Mutating a minibinder against a nuclear transport factor 2 family protein

The target was a nuclear transport factor 2 family protein from Rhodobacterales.

Target sequence: MSDMIKQAERAVWEALKTGDAGADAALLSADFLGVYPSGFAGRADHCGQLAGGPTVAGYRISEEHMMALGADHWLYAYHAEYRRPDGADAAMLVSSIWRRDGGGWRNIFSQDTPLDPAEKATGAMS

Starting binder: DDDDFARSLFRFLKDYGGDDADALRFYRRLIQRLLQLFAEIGGDDPENIRRARRILLQNFAYYFRQRRRRNDDSSSSSTSAFFRTSTTQQQQ

Modelled complex:
Amino acid sequence: MSDMIKQAERAVWEALKTGDAGADAALLSADFLGVYPSGFAGRADHCGQLAGGPTVAGYRISEEHMMALGADHWLYAYHAEYRRPDGADAAMLVSSIWRRDGGGWRNIFSQDTPLDPAEKATGAMS
Amino acid sequence: DDDDFARSLFRFLKDYGGDDADALRFYRRLIQRLLQLFAEIGGDDPENIRRARRILLQNFAYYFRQRRRRNDDSSSSSTSAFFRTSTTQQQQ
Repeated sequence: MSDMIKQAERAVWEALKTGDAGADAALLSADFLGVYPSGFAGRADHCGQLAGGPTVAGYRISEEHMMALGADHWLYAYHAEYRRPDGADAAMLVSSIWRRDGGGWRNIFSQDTPLDPAEKATGAMS
Repeated sequence: DDDDFARSLFRFLKDYGGDDADALRFYRRLIQRLLQLFAEIGGDDPENIRRARRILLQNFAYYFRQRRRRNDDSSSSSTSAFFRTSTTQQQQ
């Protein structure tokens, strides 16, 4: 069960890396709310950013925490290192909430907490 | 305890101290979403819910602190992989 959530989260990252707006939107709920330094993102905003192409050139997930909140909800929190298409490296903490939807899962909430390079790696999450 | 979680979220908003109407609207909407989400979940696993709430409170506090630091930086537009400039347009 937790492996399905990790796979779904990675599928979102892969959609961002390949610029696949359809794959991205399919993983988000209609009521998805993303919280980013730039503000809120609904599902349409999140997948719509990919109209300009990929937003990630590469990524690595570490320091993972899985919390079952109930039969139909999980929180997945982790550290991400990633590279932007312009070559800039960055790191952040991510907290995503997934809700069961039929035979699969949809992301209903995600929050990015950007890190300075000195703050990455050591598990602010846990 | 739901009352403690809600109280903590509103305390961060009150301690924000700013008068930027857009920022206040943003934080109130975030608080409402978090409270709505946990109301939908119920109390199926109270310990994991408590841990999740703690993480989300820490992220909430950390976000405010990091936002202030980055606002002082002239390169403030370089942001996360989930950079959502179009999302900011939606909220304005």

All structures and binding changes described here are computational predictions, not experimental observations.

Step 1. L56Q, in the binder's third helix, lowered predicted affinity. Leu56 had packed against the target's Leu75, whereas glutamine hydrogen-bonded to the target's Ser95 instead. That bond apparently did not make up for the lost hydrophobic packing, and the starting sequence remained the working design.

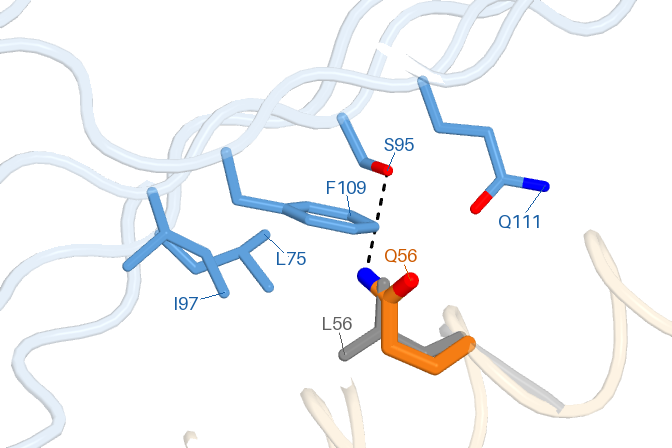
L56Q near the target's Leu75 and Ser95, with the old side chain in gray, the new one in orange and target residues in blue. Only one of the repeated predictions is pictured each time, with dashes for its possible hydrogen bonds; a bond that most other predictions lack is treated as absent in the text.

Step 2. With F26Q+R69M+F83Q+Q91F, the design was expected to be a weaker binder. In the second helix, Phe26 had covered the target's Gly39 and Phe40, but glutamine reached only Phe40. Among the loop residues, Gln83 picked up the target's Gln49 and Thr55, while Phe91 lost a hydrogen bond to its backbone. Met69 made no lasting contact. Thinner packing around the target's Phe40 and Phe109 may explain the result, and the set was dropped.

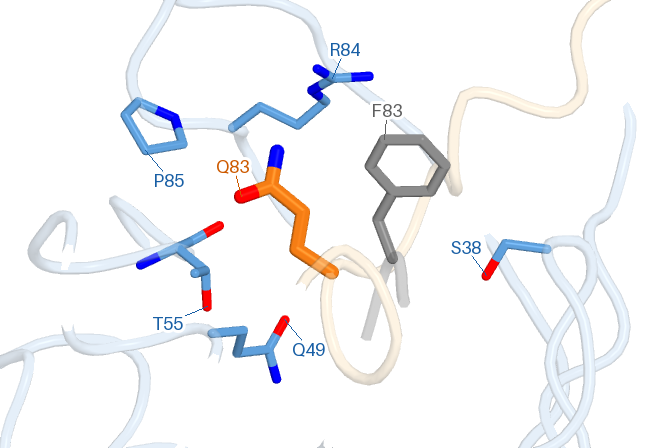
F83Q beside the target's Ser38, Gln49 and Thr55.

Step 3. The predicted effect of E40D+Y63F+R69Q+A81M was negative. Shortening the binder's Glu40, in the second helix, removed its salt bridge to the target's Arg99. The pose shifted, and the ring at binder position 63 moved from the target's Tyr36 and Pro37 to Val35 and Phe40. Met81 found the target's Ser38, while Gln69 stayed free. The broken salt bridge was a plausible cost, though it was not tested alone. None of these mutations was kept.

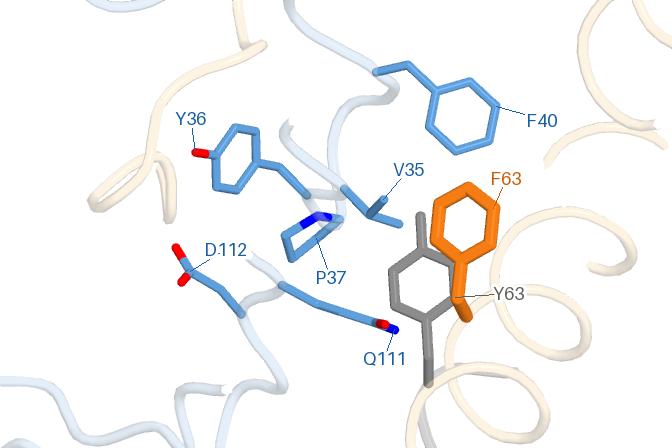
Y63F among the target's Val35, Tyr36, Pro37 and Phe40.

Step 4. Predicted affinity fell sharply with L30R+I49V, and the pair was discarded. The variant could not be placed reliably on the target, so its contacts were unknown. Leu30, in the second helix, had nestled among the target's Val35, Phe40 and Phe109, and Ile49, in the third, had rested on its Leu69. A charged arginine would probably be hard to bury in Leu30's oily site.

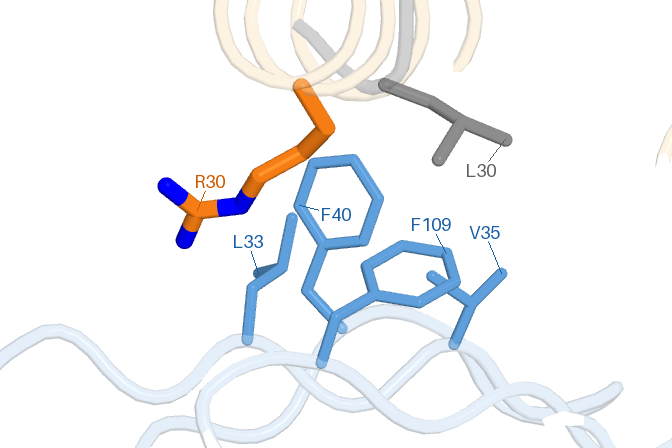
L30R laid onto the earlier pose, with the target's Val35, Phe40 and Phe109.

Step 5. F60Y+R70K+R84Y+S86K gave a lower predicted affinity and was set aside. Tyr60 lost a faint contact with the target's Gln111, and Tyr84 lost the packing that the loop arginine had made on the target's Tyr36 and Ala41. Lys70 reached the target's Asp116, and Lys86 grazed its Ser38. The pose also shifted, making the blame hard to assign.

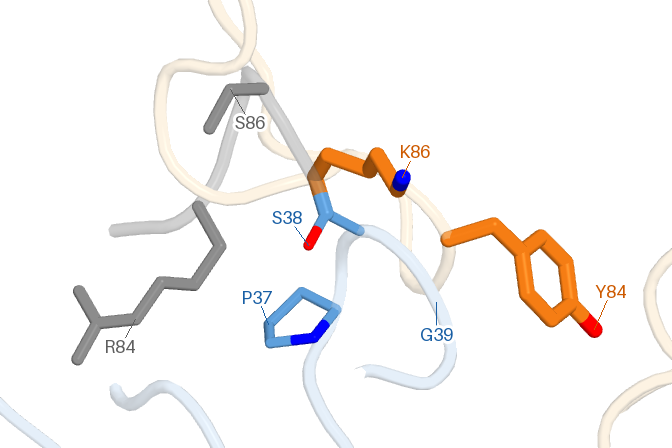
R84Y and S86K near the target's Pro37, Ser38 and Gly39, with the old binder laid onto the new pose.

Step 6. F83E left predicted affinity about the same. This loop phenylalanine had only brushed the target's Gln49, and in a shifted pose the glutamate just as lightly brushed its Pro37, Ser38 and Arg84. Neither side chain seemed to contribute much, and the working design kept Phe83.

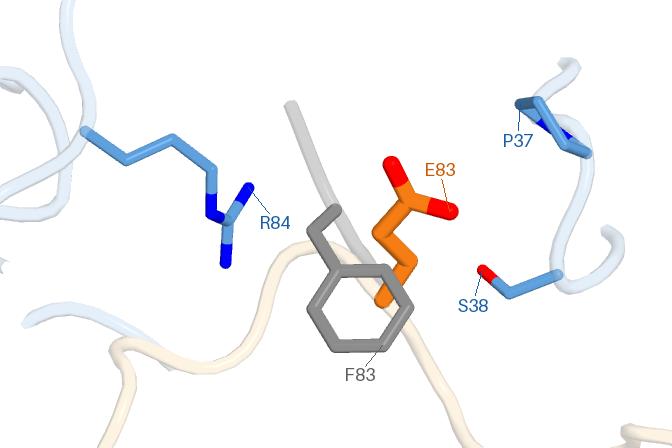
F83E near the target's Pro37, Ser38 and Arg84.

Step 7. F26V was expected to make a much weaker binder. Phe26 had lain against the target's Gly39 and Phe40, and with valine there was no trustworthy pose to inspect. Glycine leaves room for a ring to lie close to the backbone, and a short, branched side chain probably could not cover that surface. Phe26 stayed.

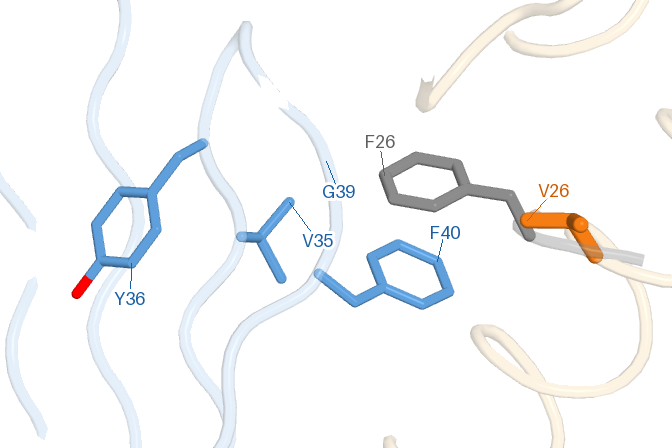
F26V with the target's Val35, Gly39 and Phe40.

Step 8. On its own, I49V reduced predicted affinity and was not kept. Valine still packed on the target's Leu69, so the contacts offered no clear explanation, although a side chain one carbon smaller may have fitted less snugly. The loss was milder than in step 4, suggesting that L30R had added to the damage there.

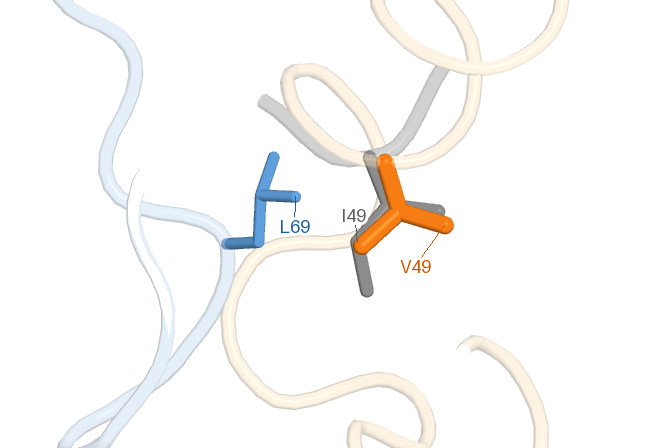
I49V next to the target's Leu69.

Step 9. For L30F+Y63W, the predicted effect was negative. Phe30 packed on the target's Leu33 and Phe40 but gave up the leucine's contacts with Val35 and Phe109. In the third helix, Trp63 touched the same target residues as tyrosine had, Tyr36 and Pro37. The shifted pose suggested that the larger rings did not fit the original arrangement, and both were dropped.

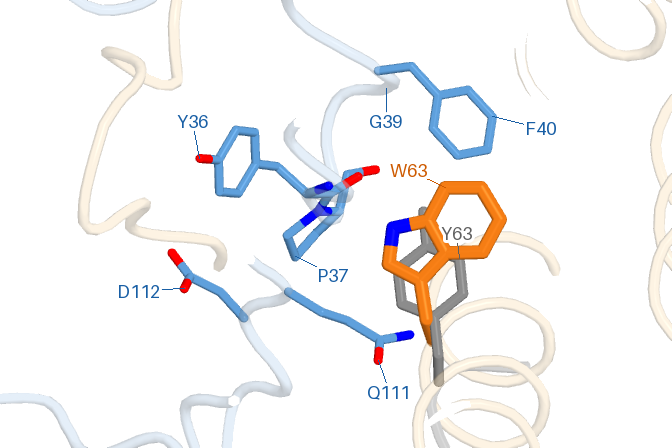
Y63W beside the target's Tyr36 and Pro37.

Step 10. Predicted affinity held roughly steady with I41V. Late in the second helix, valine kept the isoleucine's packing on the target's Leu69 and His73, and the binder's Glu40 gained a hydrogen bond to that histidine. This site seemed to tolerate trimming better than position 49, but the working design retained Ile41.

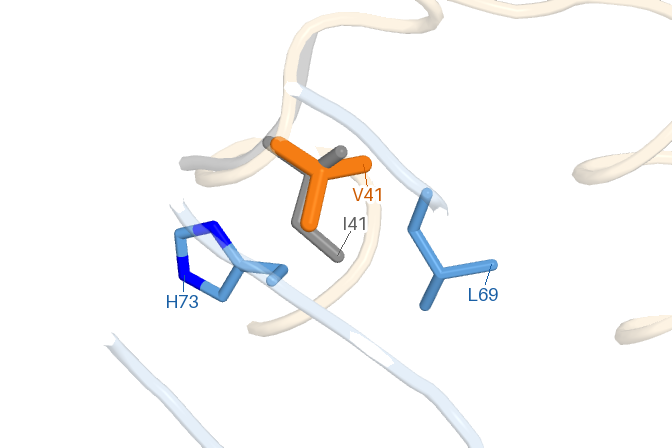
I41V against the target's Leu69 and His73.

Step 11. R84L had a neutral predicted effect and was not adopted. The binder's loop arginine had packed on the target's Tyr36 and Ala41, while leucine found no stable partner. Those contacts were apparently dispensable, which also made their loss an unlikely sole cause of the decline in step 5.

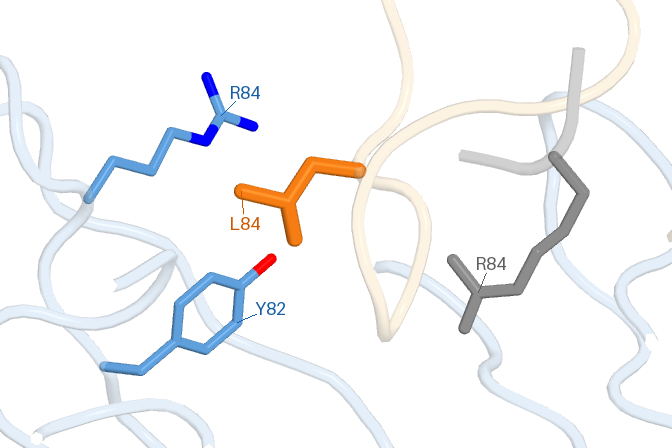
R84L with the target's Tyr82 and Arg84, the old binder laid onto the new pose.

Step 12. Predicted affinity was lower with R29W+R33Q+D45Q+T87Y. In the second helix, Trp29 packed on the target's Leu33 instead of Phe40. Gln33 lost the arginine's hydrogen bond to the backbone of the target's Asp31, and the binder's Glu40 lost its salt bridge. In the loops, Gln45 gained packing on the target's Leu69 and Tyr87 skimmed its Gln49. The polar losses may have outweighed these gains, and the set was left behind.

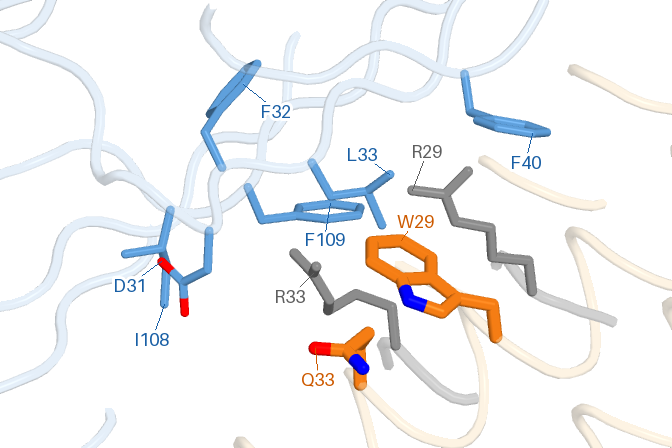
R33Q and R29W near the target's Asp31, Leu33 and Phe40.

Step 13. D44Q+D45N+Q66E+F83T raised predicted affinity and became the working design. In the loop between the second and third helices, Gln44 kept the packing on the target's Gly70 and added a hydrogen bond to the backbone of Ala71. Asn45 went from a marginal contact to packing and hydrogen bonding along the target's Ala68 and Leu69. Unlike aspartate, these amides can donate hydrogen bonds to backbone carbonyls. Since Glu66 made no lasting contact and Thr83 only light ones, the two amides were the likeliest contributors, though neither was tested alone.

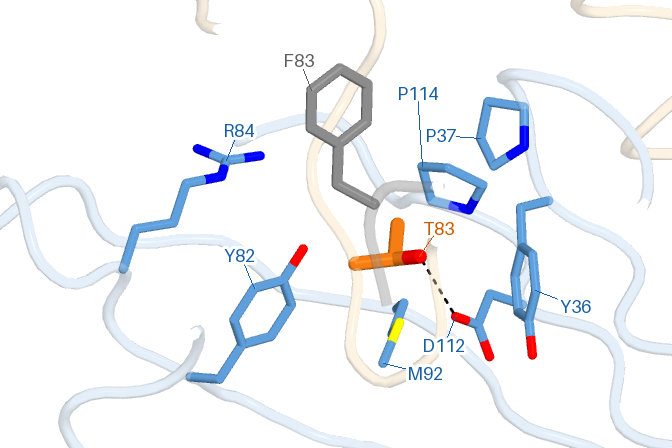
F83T near the target's Tyr36, Pro37 and Asp112.

Step 14. The predicted effect of L56F was strongly negative. Phenylalanine kept the contact with the target's Leu75 and added Ser95, Ile97 and Phe109. Elsewhere, however, the binder's Leu30, Gln44 and Asn45 each lost contacts. The ring may have been too bulky for the helix to settle comfortably. Together with step 1, this suggested a site suited to a medium-sized hydrophobic residue, and Leu56 stayed.

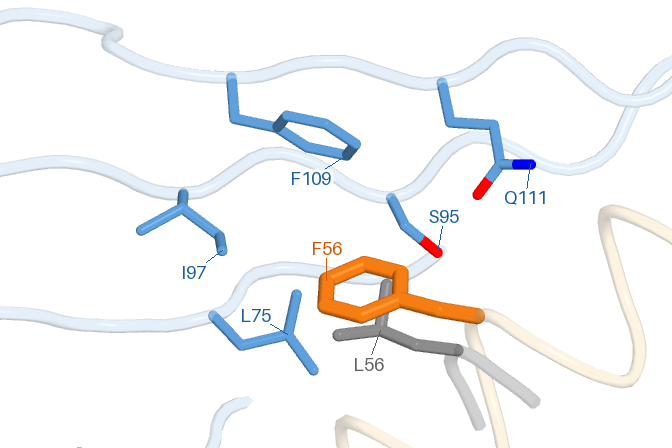
L56F among the target's Leu75, Ser95, Ile97 and Phe109.

Step 15. With N59R, the design was expected to be a stronger binder. Asn59, in the third helix, had hydrogen-bonded to the target's Ser95 and packed on Gln111. Arginine kept the Ser95 bond, packed on the target's Ala77 and Leu93, and hydrogen-bonded to the backbone of Tyr78 and Val94. Its own backbone bonded to the target's Thr113. A long stem with a tip rich in hydrogen-bond donors seemed to suit these strands, and the mutation joined the working design. The contacts lost elsewhere in step 14 were lost here too, so they could not alone explain that decline.

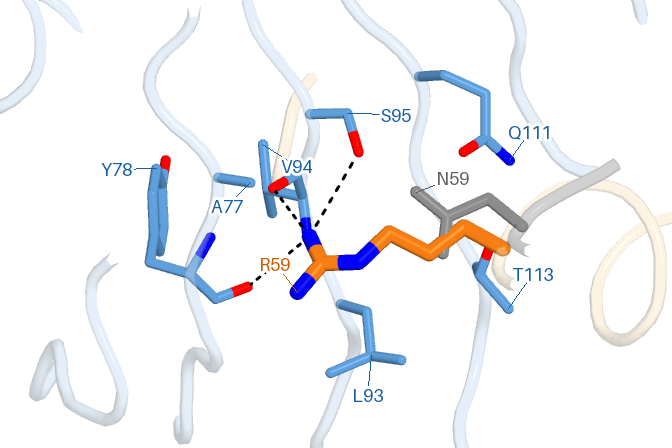
N59R with the target's Ala77, Tyr78, Leu93, Val94 and Ser95.

Step 16. Predicted affinity rose with L37I+S86Q, and both were carried forward. In the second helix, Ile37 kept the leucine's packing on the target's Ile108 and Phe109 and added Ile97. The loop residue Gln86 only grazed the target's Gln49, where serine had packed on its Tyr82. The pose shifted, and the binder's Gln44 regained the target's Gly70. A closer fit of isoleucine to the hydrophobic strands was a plausible, but unseparated, cause.

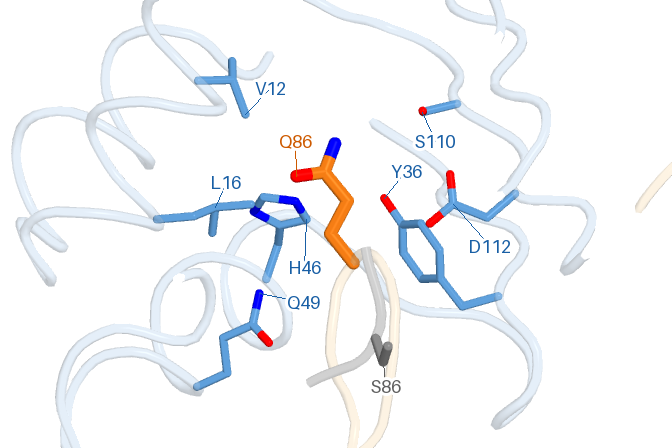
S86Q near the target's Tyr36, His46 and Gln49, with the old binder laid onto the new pose.

Step 17. Q44N+I55G made predicted affinity much lower, and neither was kept. The shorter Asn44 no longer reached the target's Gly70 or Ala71. Glycine removed Ile55's packing on the target's His65 and Met67, and may also have loosened the third helix. The binder's Asn45 and Asn48 lost contacts too, suggesting that this whole edge of the interface had slackened.

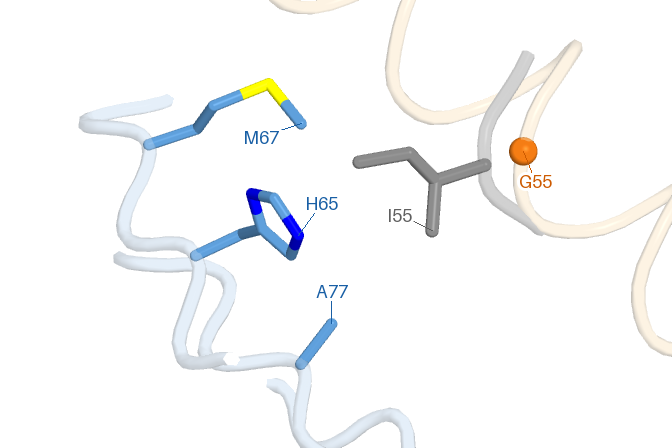
I55G beside the target's His65, Met67 and Ala77.

Step 18. The R33H+T85Y variant was expected to be a weaker binder and was dropped. Histidine still packed on the target's Asp31 and Leu33, bonded to the backbone of Ile108 and added Phe109. However, it lacked the salt bridge and backbone hydrogen bond that Arg33 had made with Asp31. In a shifted pose, the loop residue Tyr85 gained broad packing, including on the target's Tyr36, His46 and Gln49. That apparently did not offset the losses around the second helix.

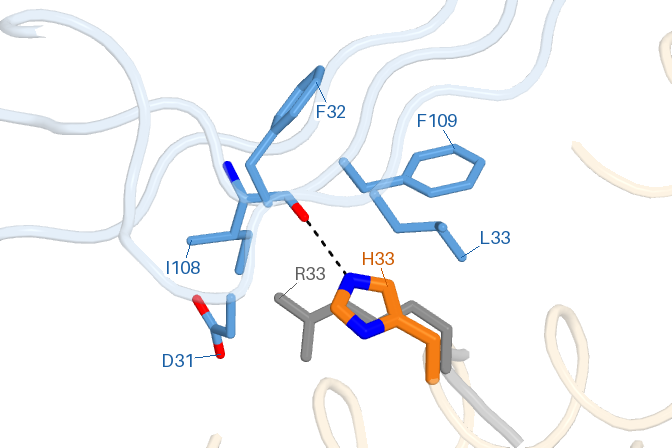
R33H among the target's Asp31, Leu33, Ile108 and Phe109.

The best design overall came from step 16. It carried L37I+D44Q+D45N+N59R+Q66E+F83T+S86Q, had a confidently modelled interface, and was expected to be a much stronger binder than the start.

Final binder: DDDDFARSLFRFLKDYGGDDADALRFYRRLIQRLLQIFAEIGGQNPENIRRARRILLQRFAYYFRERRRRNDDSSSSSTSAFTRTQTTQQQQ

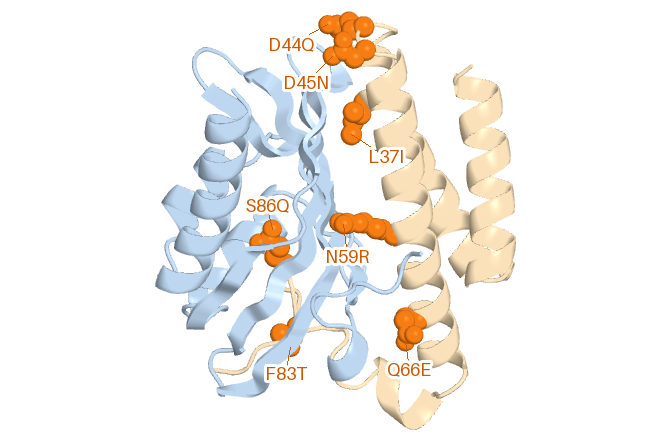
The final complex, with the target in pale blue, the binder in pale orange and the mutated side chains as orange spheres.

For this target, the predictions favored an interface carried by the binder's second and third helices and the loop joining them. Its hydrophobic part used an aromatic Phe26 over the target's Gly39 and Phe40, Leu30 against Phe40 and Phe109, and Ile37 against Ile97, Ile108 and Phe109. In the third helix, the preferred side chains were Ile49 on the target's Leu69, Ile55 on His65 and Met67, and a moderately sized leucine at position 56.

The clearest polar preference was for arginine at binder position 59, reaching the target's Ser95 and the nearby backbone. Evidence from combined mutations also favored Gln44 and Asn45 along the target's Ala68 to Ala71, Arg33 paired with its Asp31, and Glu40 paired with its Arg99.

The predictions argued against shrinking binder positions 26 or 49 and against making 56 polar or aromatic. Less directly, they disfavored a charge or ring at 30 and glycine at 55. Single substitutions at 41, 83 and 84 mattered little, and extra contacts were no guarantee of higher predicted affinity.